Student: The target is a HYDIN/VesB/CFA65-like Ig-like domain-containing protein from Bdellovibrio.

Target sequence: MKALLFAFLTTLAVSSAHAEEINPVGGTEVIYMGLGSAPYNGTARGSLQLKNTGDQDITKIVWDIKGMGFSAQDNCPTVLKPGKSCQIFVTYWNTFAGPASGTLLVWTSDKNYRVNLSAYGQEPIRPPNPPVPPRFP

Starting minibinder: SLEMLELDFEMFKELVEVVMNKSPNEYKEYYEQMLEYMEKMVEMAKKDPKLMEEVMKMMKEMMDFMMEELAQ

Structure prediction before any mutation:
Amino acid sequence: MKALLFAFLTTLAVSSAHAEEINPVGGTEVIYMGLGSAPYNGTARGSLQLKNTGDQDITKIVWDIKGMGFSAQDNCPTVLKPGKSCQIFVTYWNTFAGPASGTLLVWTSDKNYRVNLSAYGQEPIRPPNPPVPPRFP
Amino acid sequence: SLEMLELDFEMFKELVEVVMNKSPNEYKEYYEQMLEYMEKMVEMAKKDPKLMEEVMKMMKEMMDFMMEELAQ
């Protein structure tokens, strides 16, 4: 029996990740992960937990990430043993204010995941302009 | 379902791109042929629901092969 991966979404202390579990239909599960707001030149974060709930090793975990400002790293071992978990950590770095979107793609020996990423970049904080002097006659 | 087939095929195409970008040039033609073959299989499965399970299984097996190539 092939090993099963059970994906979890976790909240990081710096920012909240908001995601829905979806009905797994077919070989690919679609997940929506909102990272929340990032200050200008700051970050917002979220994570995807992969847990092996089956009785077989998971020997292949591959991922790729797309979208301006989005990056990822993981703590996944080469072999994910039954009962063990690992995480893929997603970071959005805000260098352009406004809404942001990206995609995290995950391939495993059991099922695949398409994670639709969203975030919002806050505008830079600027001091107010000084008063304009009166025009002189 | 057609929606599942299309989603799985999108994932397949993305994985092909990942492996091609990391492969020596001599392997790129092989992966292009693999993609062309799977595209034809997916088109057949869209027209004949009896083929859908077989094509999705084949697609999964080919993705497993590509993941093995990426992981060693």

Tutor: Every structure and every effect on binding here is a computed prediction, not a measurement.

Student: What does D to I at position 8 do to the binder?

Tutor: It is expected to reduce affinity sharply. D8, in the first helix, hydrogen bonds to the target's T28 side chain and the backbone of G27 and T28. Isoleucine's side chain cannot make those bonds, which may be why no reliable pose emerges. The starting design remains the running best.

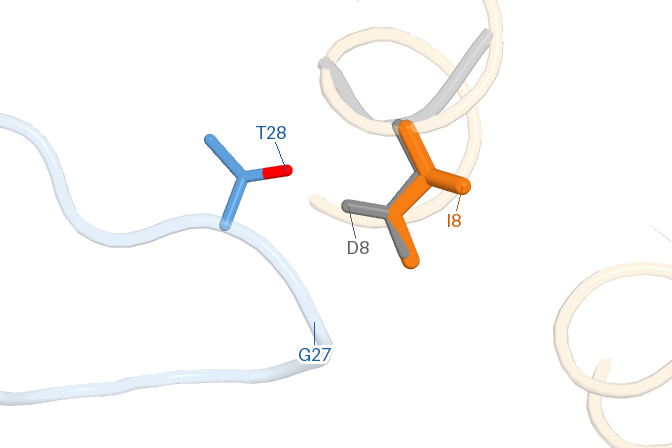
D to I at position 8 is overlaid on the earlier pose near G27 and T28, with the old side chain gray, the new one orange and target residues blue. Each close-up shows one of several predicted models, with close polar atoms joined by dashes; the discussion ignores those that don't recur across predictions.

Student: And M to N at position 67?

Tutor: Affinity is expected to fall. M67, in the third helix, rests against the target's K60, V62, W107 and T108. Asparagine adds hydrogen bonds to the target's backbone but loses T108, and the binder's V18 leaves W107. Polar bonds seem a poor trade for nonpolar packing here.

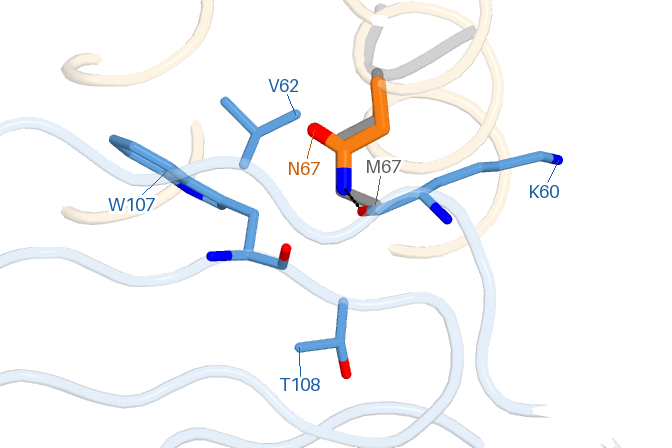
M to N at position 67 is shown with target K60, V62, W107 and T108.

Student: What about L to Q at position 7, M to K at 67 and E to D at 68?

Tutor: Together they are expected to reduce affinity greatly, and the binder cannot be placed with confidence. L7 lay against the target's T28 and V30, and E68 formed a salt bridge with its K60. Making both 7 and 67 polar is a plausible cause, but the mutations cannot be separated.

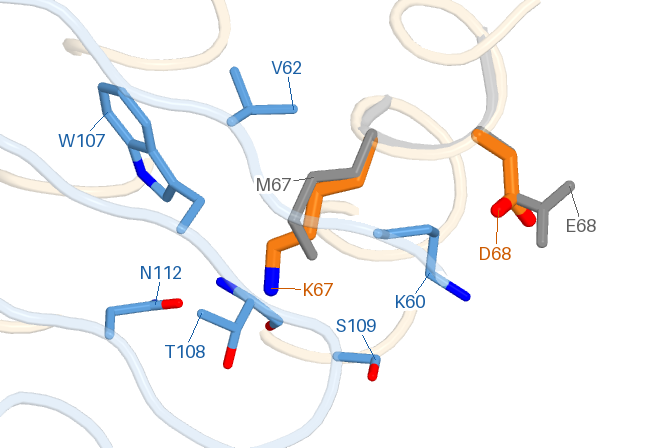
M to K at position 67 and E to D at 68 are overlaid on the earlier pose near target K60, V62 and W107.

Student: Next is E to D at position 17, K to S at 60 and D to F at 64.

Tutor: A large drop in affinity is expected, again without a trustworthy pose. The binder's E17 and D64 only graze the target, while its K60 hydrogen bonds to the backbone of target T108 and S109. Serine is probably too short to reach, though any of these mutations could contribute.

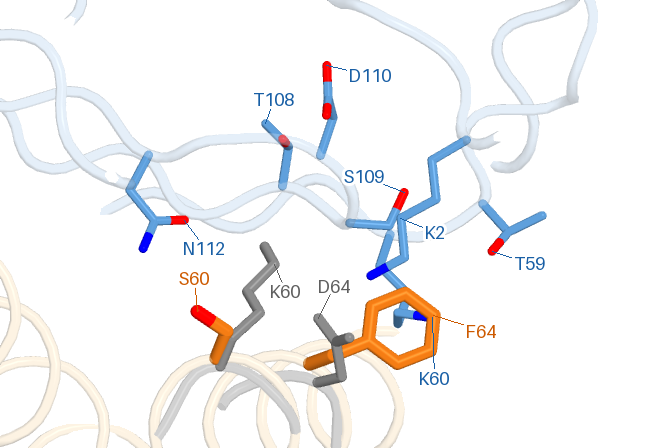
K to S at position 60 and D to F at 64 are overlaid on the earlier pose near target K60, T108 and S109.

Student: How does L to M at position 15 fare?

Tutor: It is expected to reduce affinity. Both side chains reach from the first helix to the target's W107, so the contacts do not explain the loss.

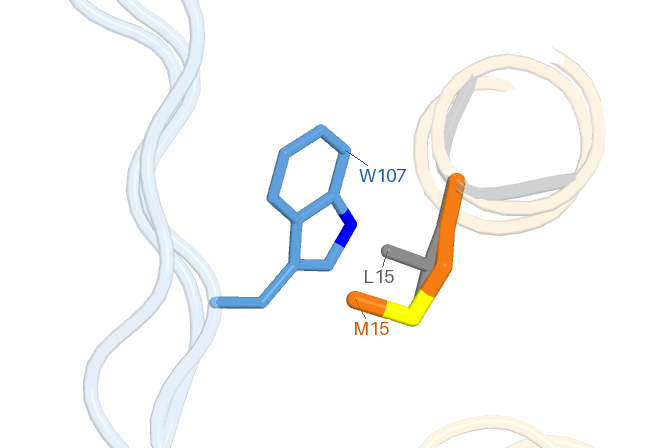
L to M at position 15 appears beside target W107.

Student: And N to R at position 21?

Tutor: This mutation is expected to enhance affinity. N21, in the first helix, has no lasting contact with the target. With the pose shifted, arginine forms a salt bridge to the target's D64, so its length and positive charge likely account for the gain. This design becomes the running best.

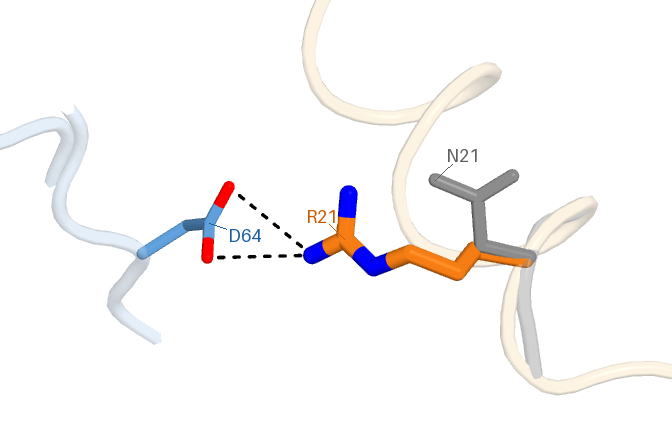
N to R at position 21 appears with target D64.

Student: On that design, what does M to L at position 67 do?

Tutor: Expected affinity is about unchanged. The pose moves, but leucine covers the same target residues, K60, V62, W107 and T108. Unlike asparagine, it keeps the site hydrophobic, which seems to suffice. The running best keeps M67.

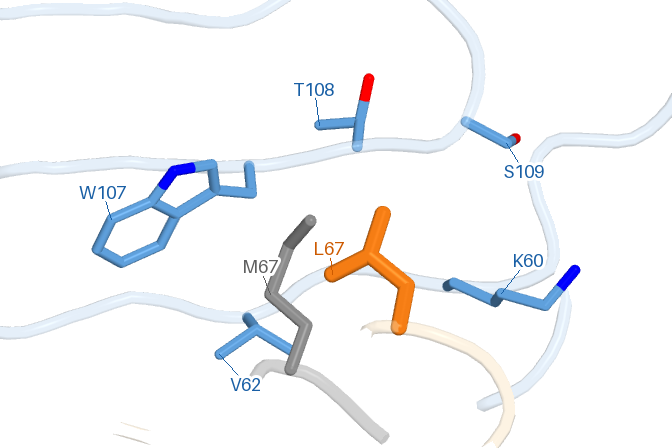
M to L at position 67 is shown among target K60, V62, W107 and T108.

Student: What about M to V at position 11?

Tutor: The design is expected to lose much of its affinity. M11, in the first helix, lies against the target's T28, L105 and W107, with a backbone hydrogen bond to W107. Valine keeps that bond and touches N112 in a shifted pose, but misses L105. It may be too short, and its branching near the backbone suits helices poorly.

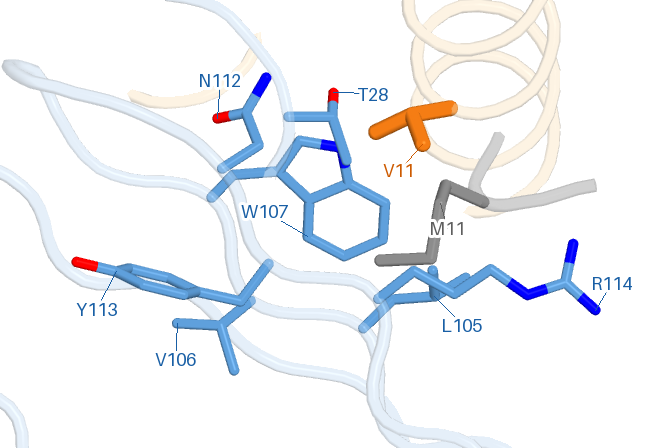
M to V at position 11 is shown with target T28, L105, W107 and N112.

Student: And L to I at position 15?

Tutor: That is expected to reduce affinity steeply. Isoleucine still meets the target's W107, though the pose shifts. The contacts offer no clear reason, but since methionine also fares worse, leucine's particular shape may matter.

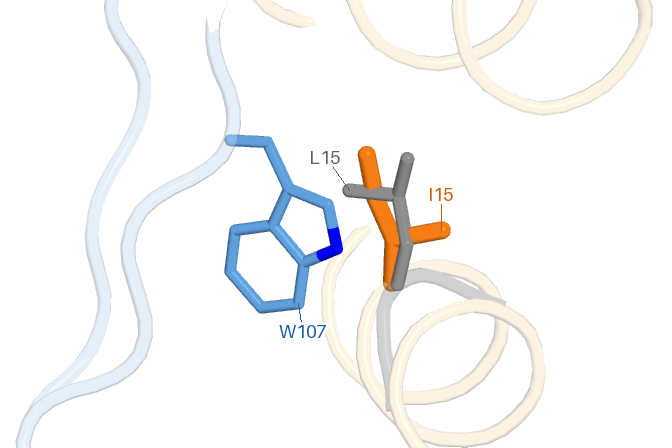
L to I at position 15 appears beside target W107.

Student: What does L to M at position 15 do with R21 present?

Tutor: Lower affinity is expected once more. Methionine still touches the target's W107, but the binder moves and its K60 loses the hydrogen bond to target T108. A small change in fit may carry across to another helix.

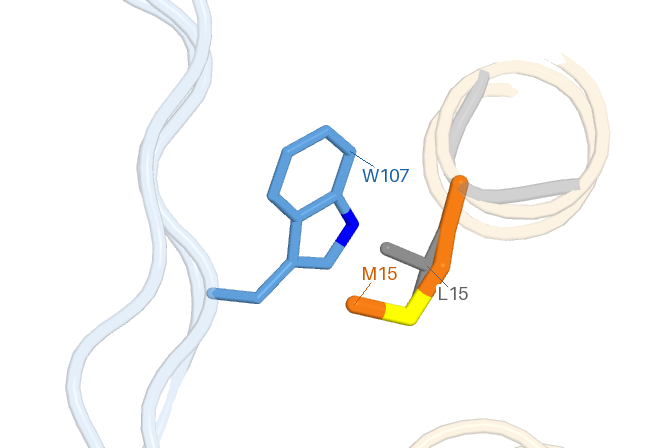
L to M at position 15 is drawn with target W107.

Student: How about E to D at position 14, M to A at 41 and M to K at 67?

Tutor: The combination is expected to reduce affinity markedly. D14 keeps the salt bridge to target K66 and adds one to R114, while position 41, in the second helix, makes no steady target contact either way. K67 gains hydrogen bonds to the target's T108 and N112 but leaves V62, and the binder's K60 loses its backbone bonds to T108 and S109. A charge at this hydrophobic site is suspect, though alanine could also loosen the binder's fold.

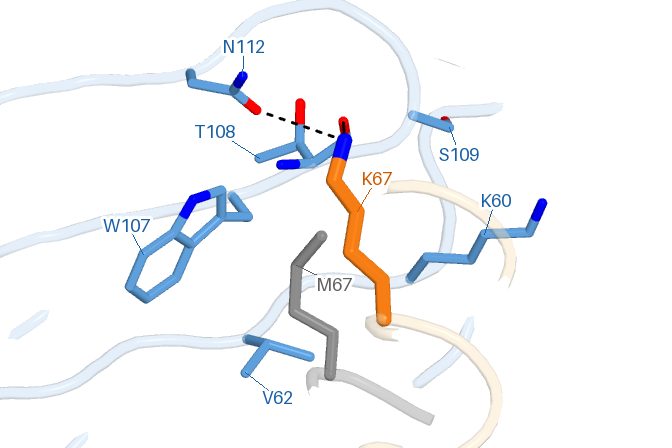
M to K at position 67 is shown among target K60, V62, W107, T108 and N112.

Student: And L to R at position 7?

Tutor: Expect reduced affinity. Leucine, in the first helix, touches the target's T28 and V30, whereas arginine keeps only V30. The shifted pose gives the binder's E14 a salt bridge to target R114, apparently too little to repay the lost packing.

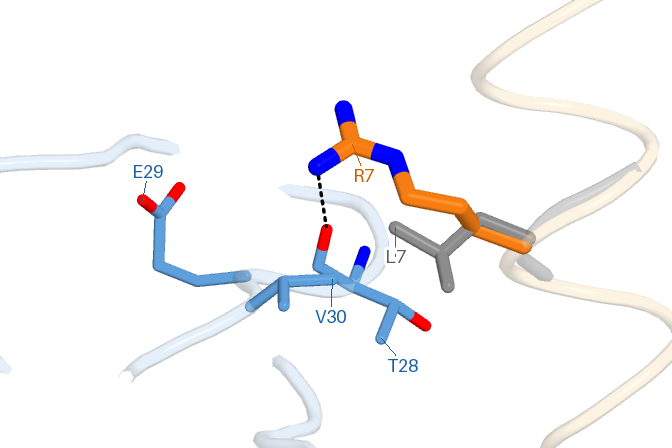
L to R at position 7 appears with target T28, E29 and V30.

Student: What happens with E to A at position 17?

Tutor: Affinity is expected to decline. In the running best, E17 reaches from the first helix to form a salt bridge with the target's K66. Alanine has no steady contact and the binder adopts a different pose, suggesting that this charge pair helps position it.

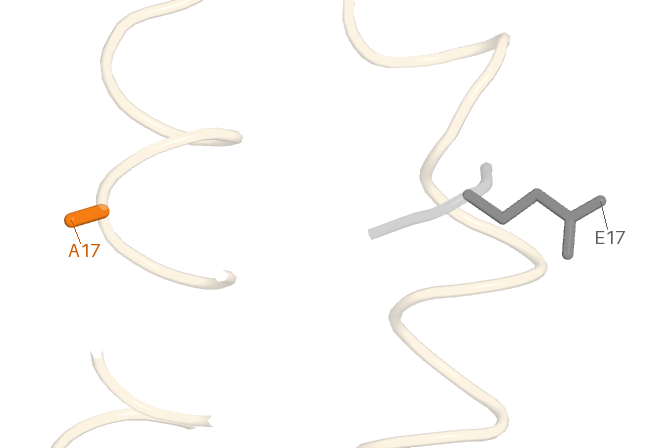
E to A at position 17 is shown with no target residue near enough to draw.

Student: Next is E to D at position 14, M to L at 67 and E to D at 68.

Tutor: No real change in affinity is expected. D14 preserves the contacts with target K66, L105 and W107, and L67 packs as methionine does. D68 forms a salt bridge with target K60, which E68 only brushes in the running best. Charge and hydrophobic character are conserved, and none of these mutations is kept.

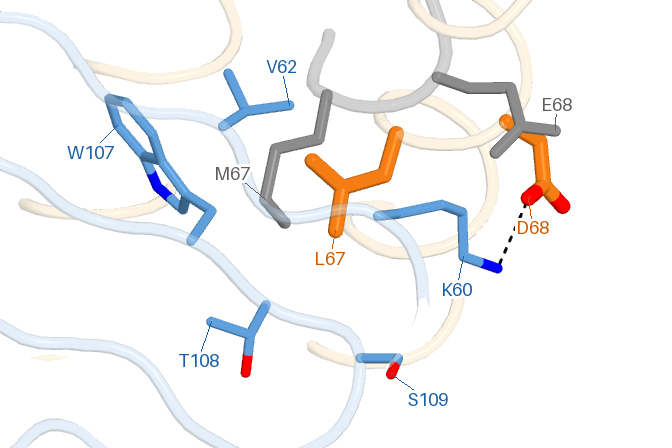
M to L at position 67 and E to D at 68 appear with target K60, V62 and W107.

Student: And A to L at position 71?

Tutor: It is expected to enhance affinity greatly. Alanine, near the end of the third helix, makes no steady contact. In a shifted pose, leucine reaches the target's V62 and K60, whose side chain has a long nonpolar stretch. That probably extends the hydrophobic patch around the binder's M67. This is now the running best, carrying R21 and L71.

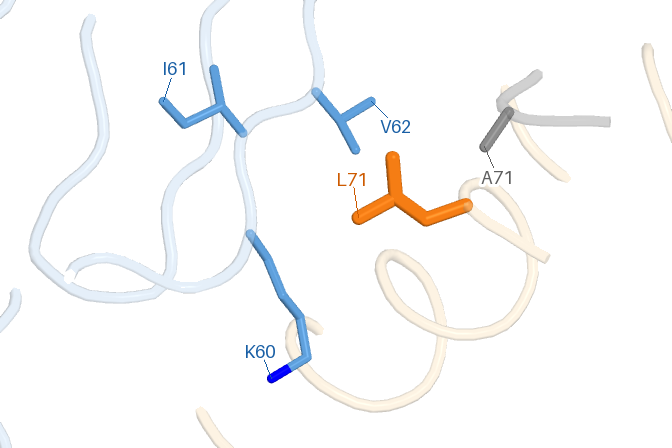
A to L at position 71 is shown with target K60, I61 and V62.

Student: What about M to L at position 11, Q to N at 33 and Y to V at 37?

Tutor: Expected affinity stays about level, so the running best stands. L11 retains methionine's contacts, including the target L105 that valine missed, and adds N112. Positions 33 and 37, in the second helix, have no lasting target contact before or after. Leucine appears long enough for position 11, although it is not tested alone.

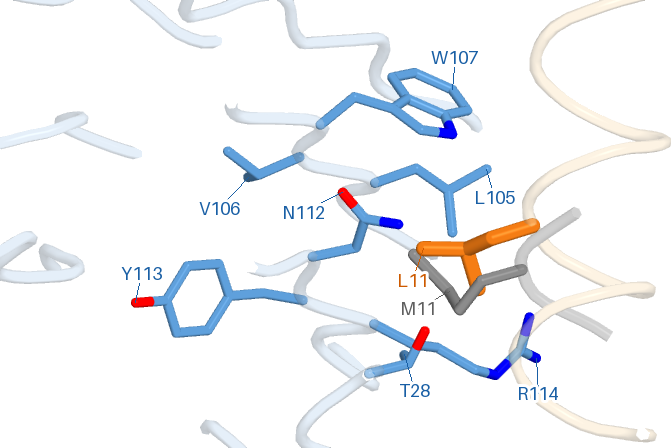
M to L at position 11 appears with target T28, L105, W107 and N112.

Student: And Y to M at position 30, E to L at 54 and E to M at 61?

Tutor: These are expected to enhance affinity, and the design becomes the running best. Position 30, in the second helix, gives up its contact with target L5. In the third helix, L54 settles against target S16 and A17, and M61 against L12, where the glutamates made little or no contact. As the pose shifts, the binder's K57 and M58 meet target I22 and A13, while its D8 no longer packs against G27. Nonpolar side chains plausibly suit the target's hydrophobic N-terminal helix, but no single mutation can take the credit.

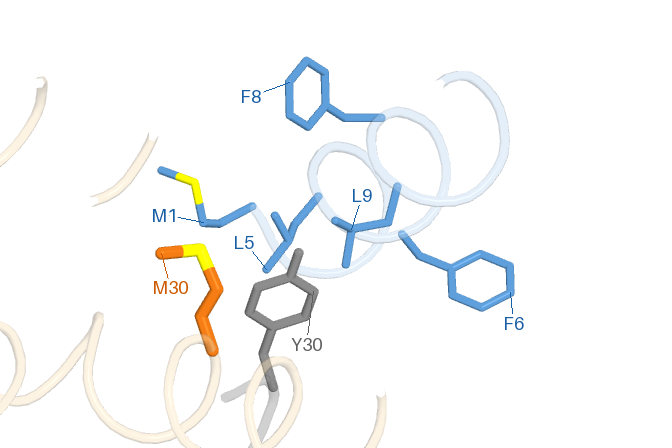
Y to M at position 30 is shown near target L5, F8 and L9.

Student: Which design is best overall?

Tutor: That last one, with M30, L54 and M61 added to R21 and L71. Its interface is predicted with confidence, and its affinity is expected to be much higher than the starting design's.

Final sequence: SLEMLELDFEMFKELVEVVMRKSPNEYKEMYEQMLEYMEKMVEMAKKDPKLMELVMKMMKMMMDFMMEELLQ

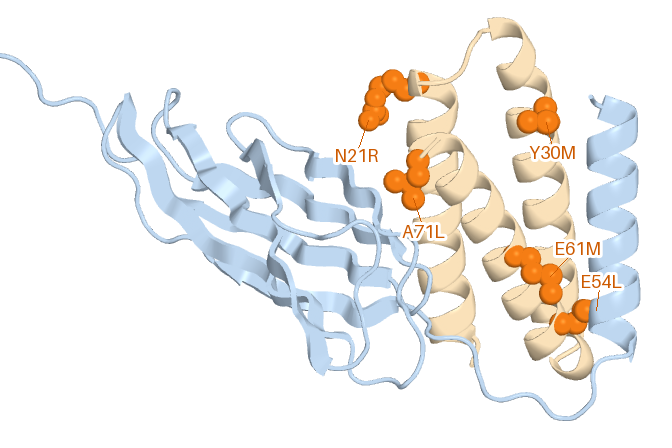
The whole final complex has the target in pale blue, the binder in pale orange and side chains that differ from the start as orange spheres.

Student: So what does this target want from a binder?

Tutor: The predictions favor hydrophobic cover for the strands around the target's W107 and V62. On the binder, that means leucine at 7, 15 and 71, methionine or leucine at 67, and methionine or perhaps leucine at 11. Nonpolar residues at 54 and 61, facing the target's N-terminal helix, have support only as part of a combination.

Around that packing they favor well-placed polar partners: D8 for target T28, acidic residues at 14 and 17 for target K66, R21 for target D64, and probably the binder's K60 for the backbone of target T108 and S109.

They disfavor removing the acid at 8 or 17, putting polar or charged residues at 7 or 67, shortening 11 to valine, and replacing L15 even with isoleucine or methionine. In these models, an extra hydrogen bond or salt bridge does not make up for lost hydrophobic fit.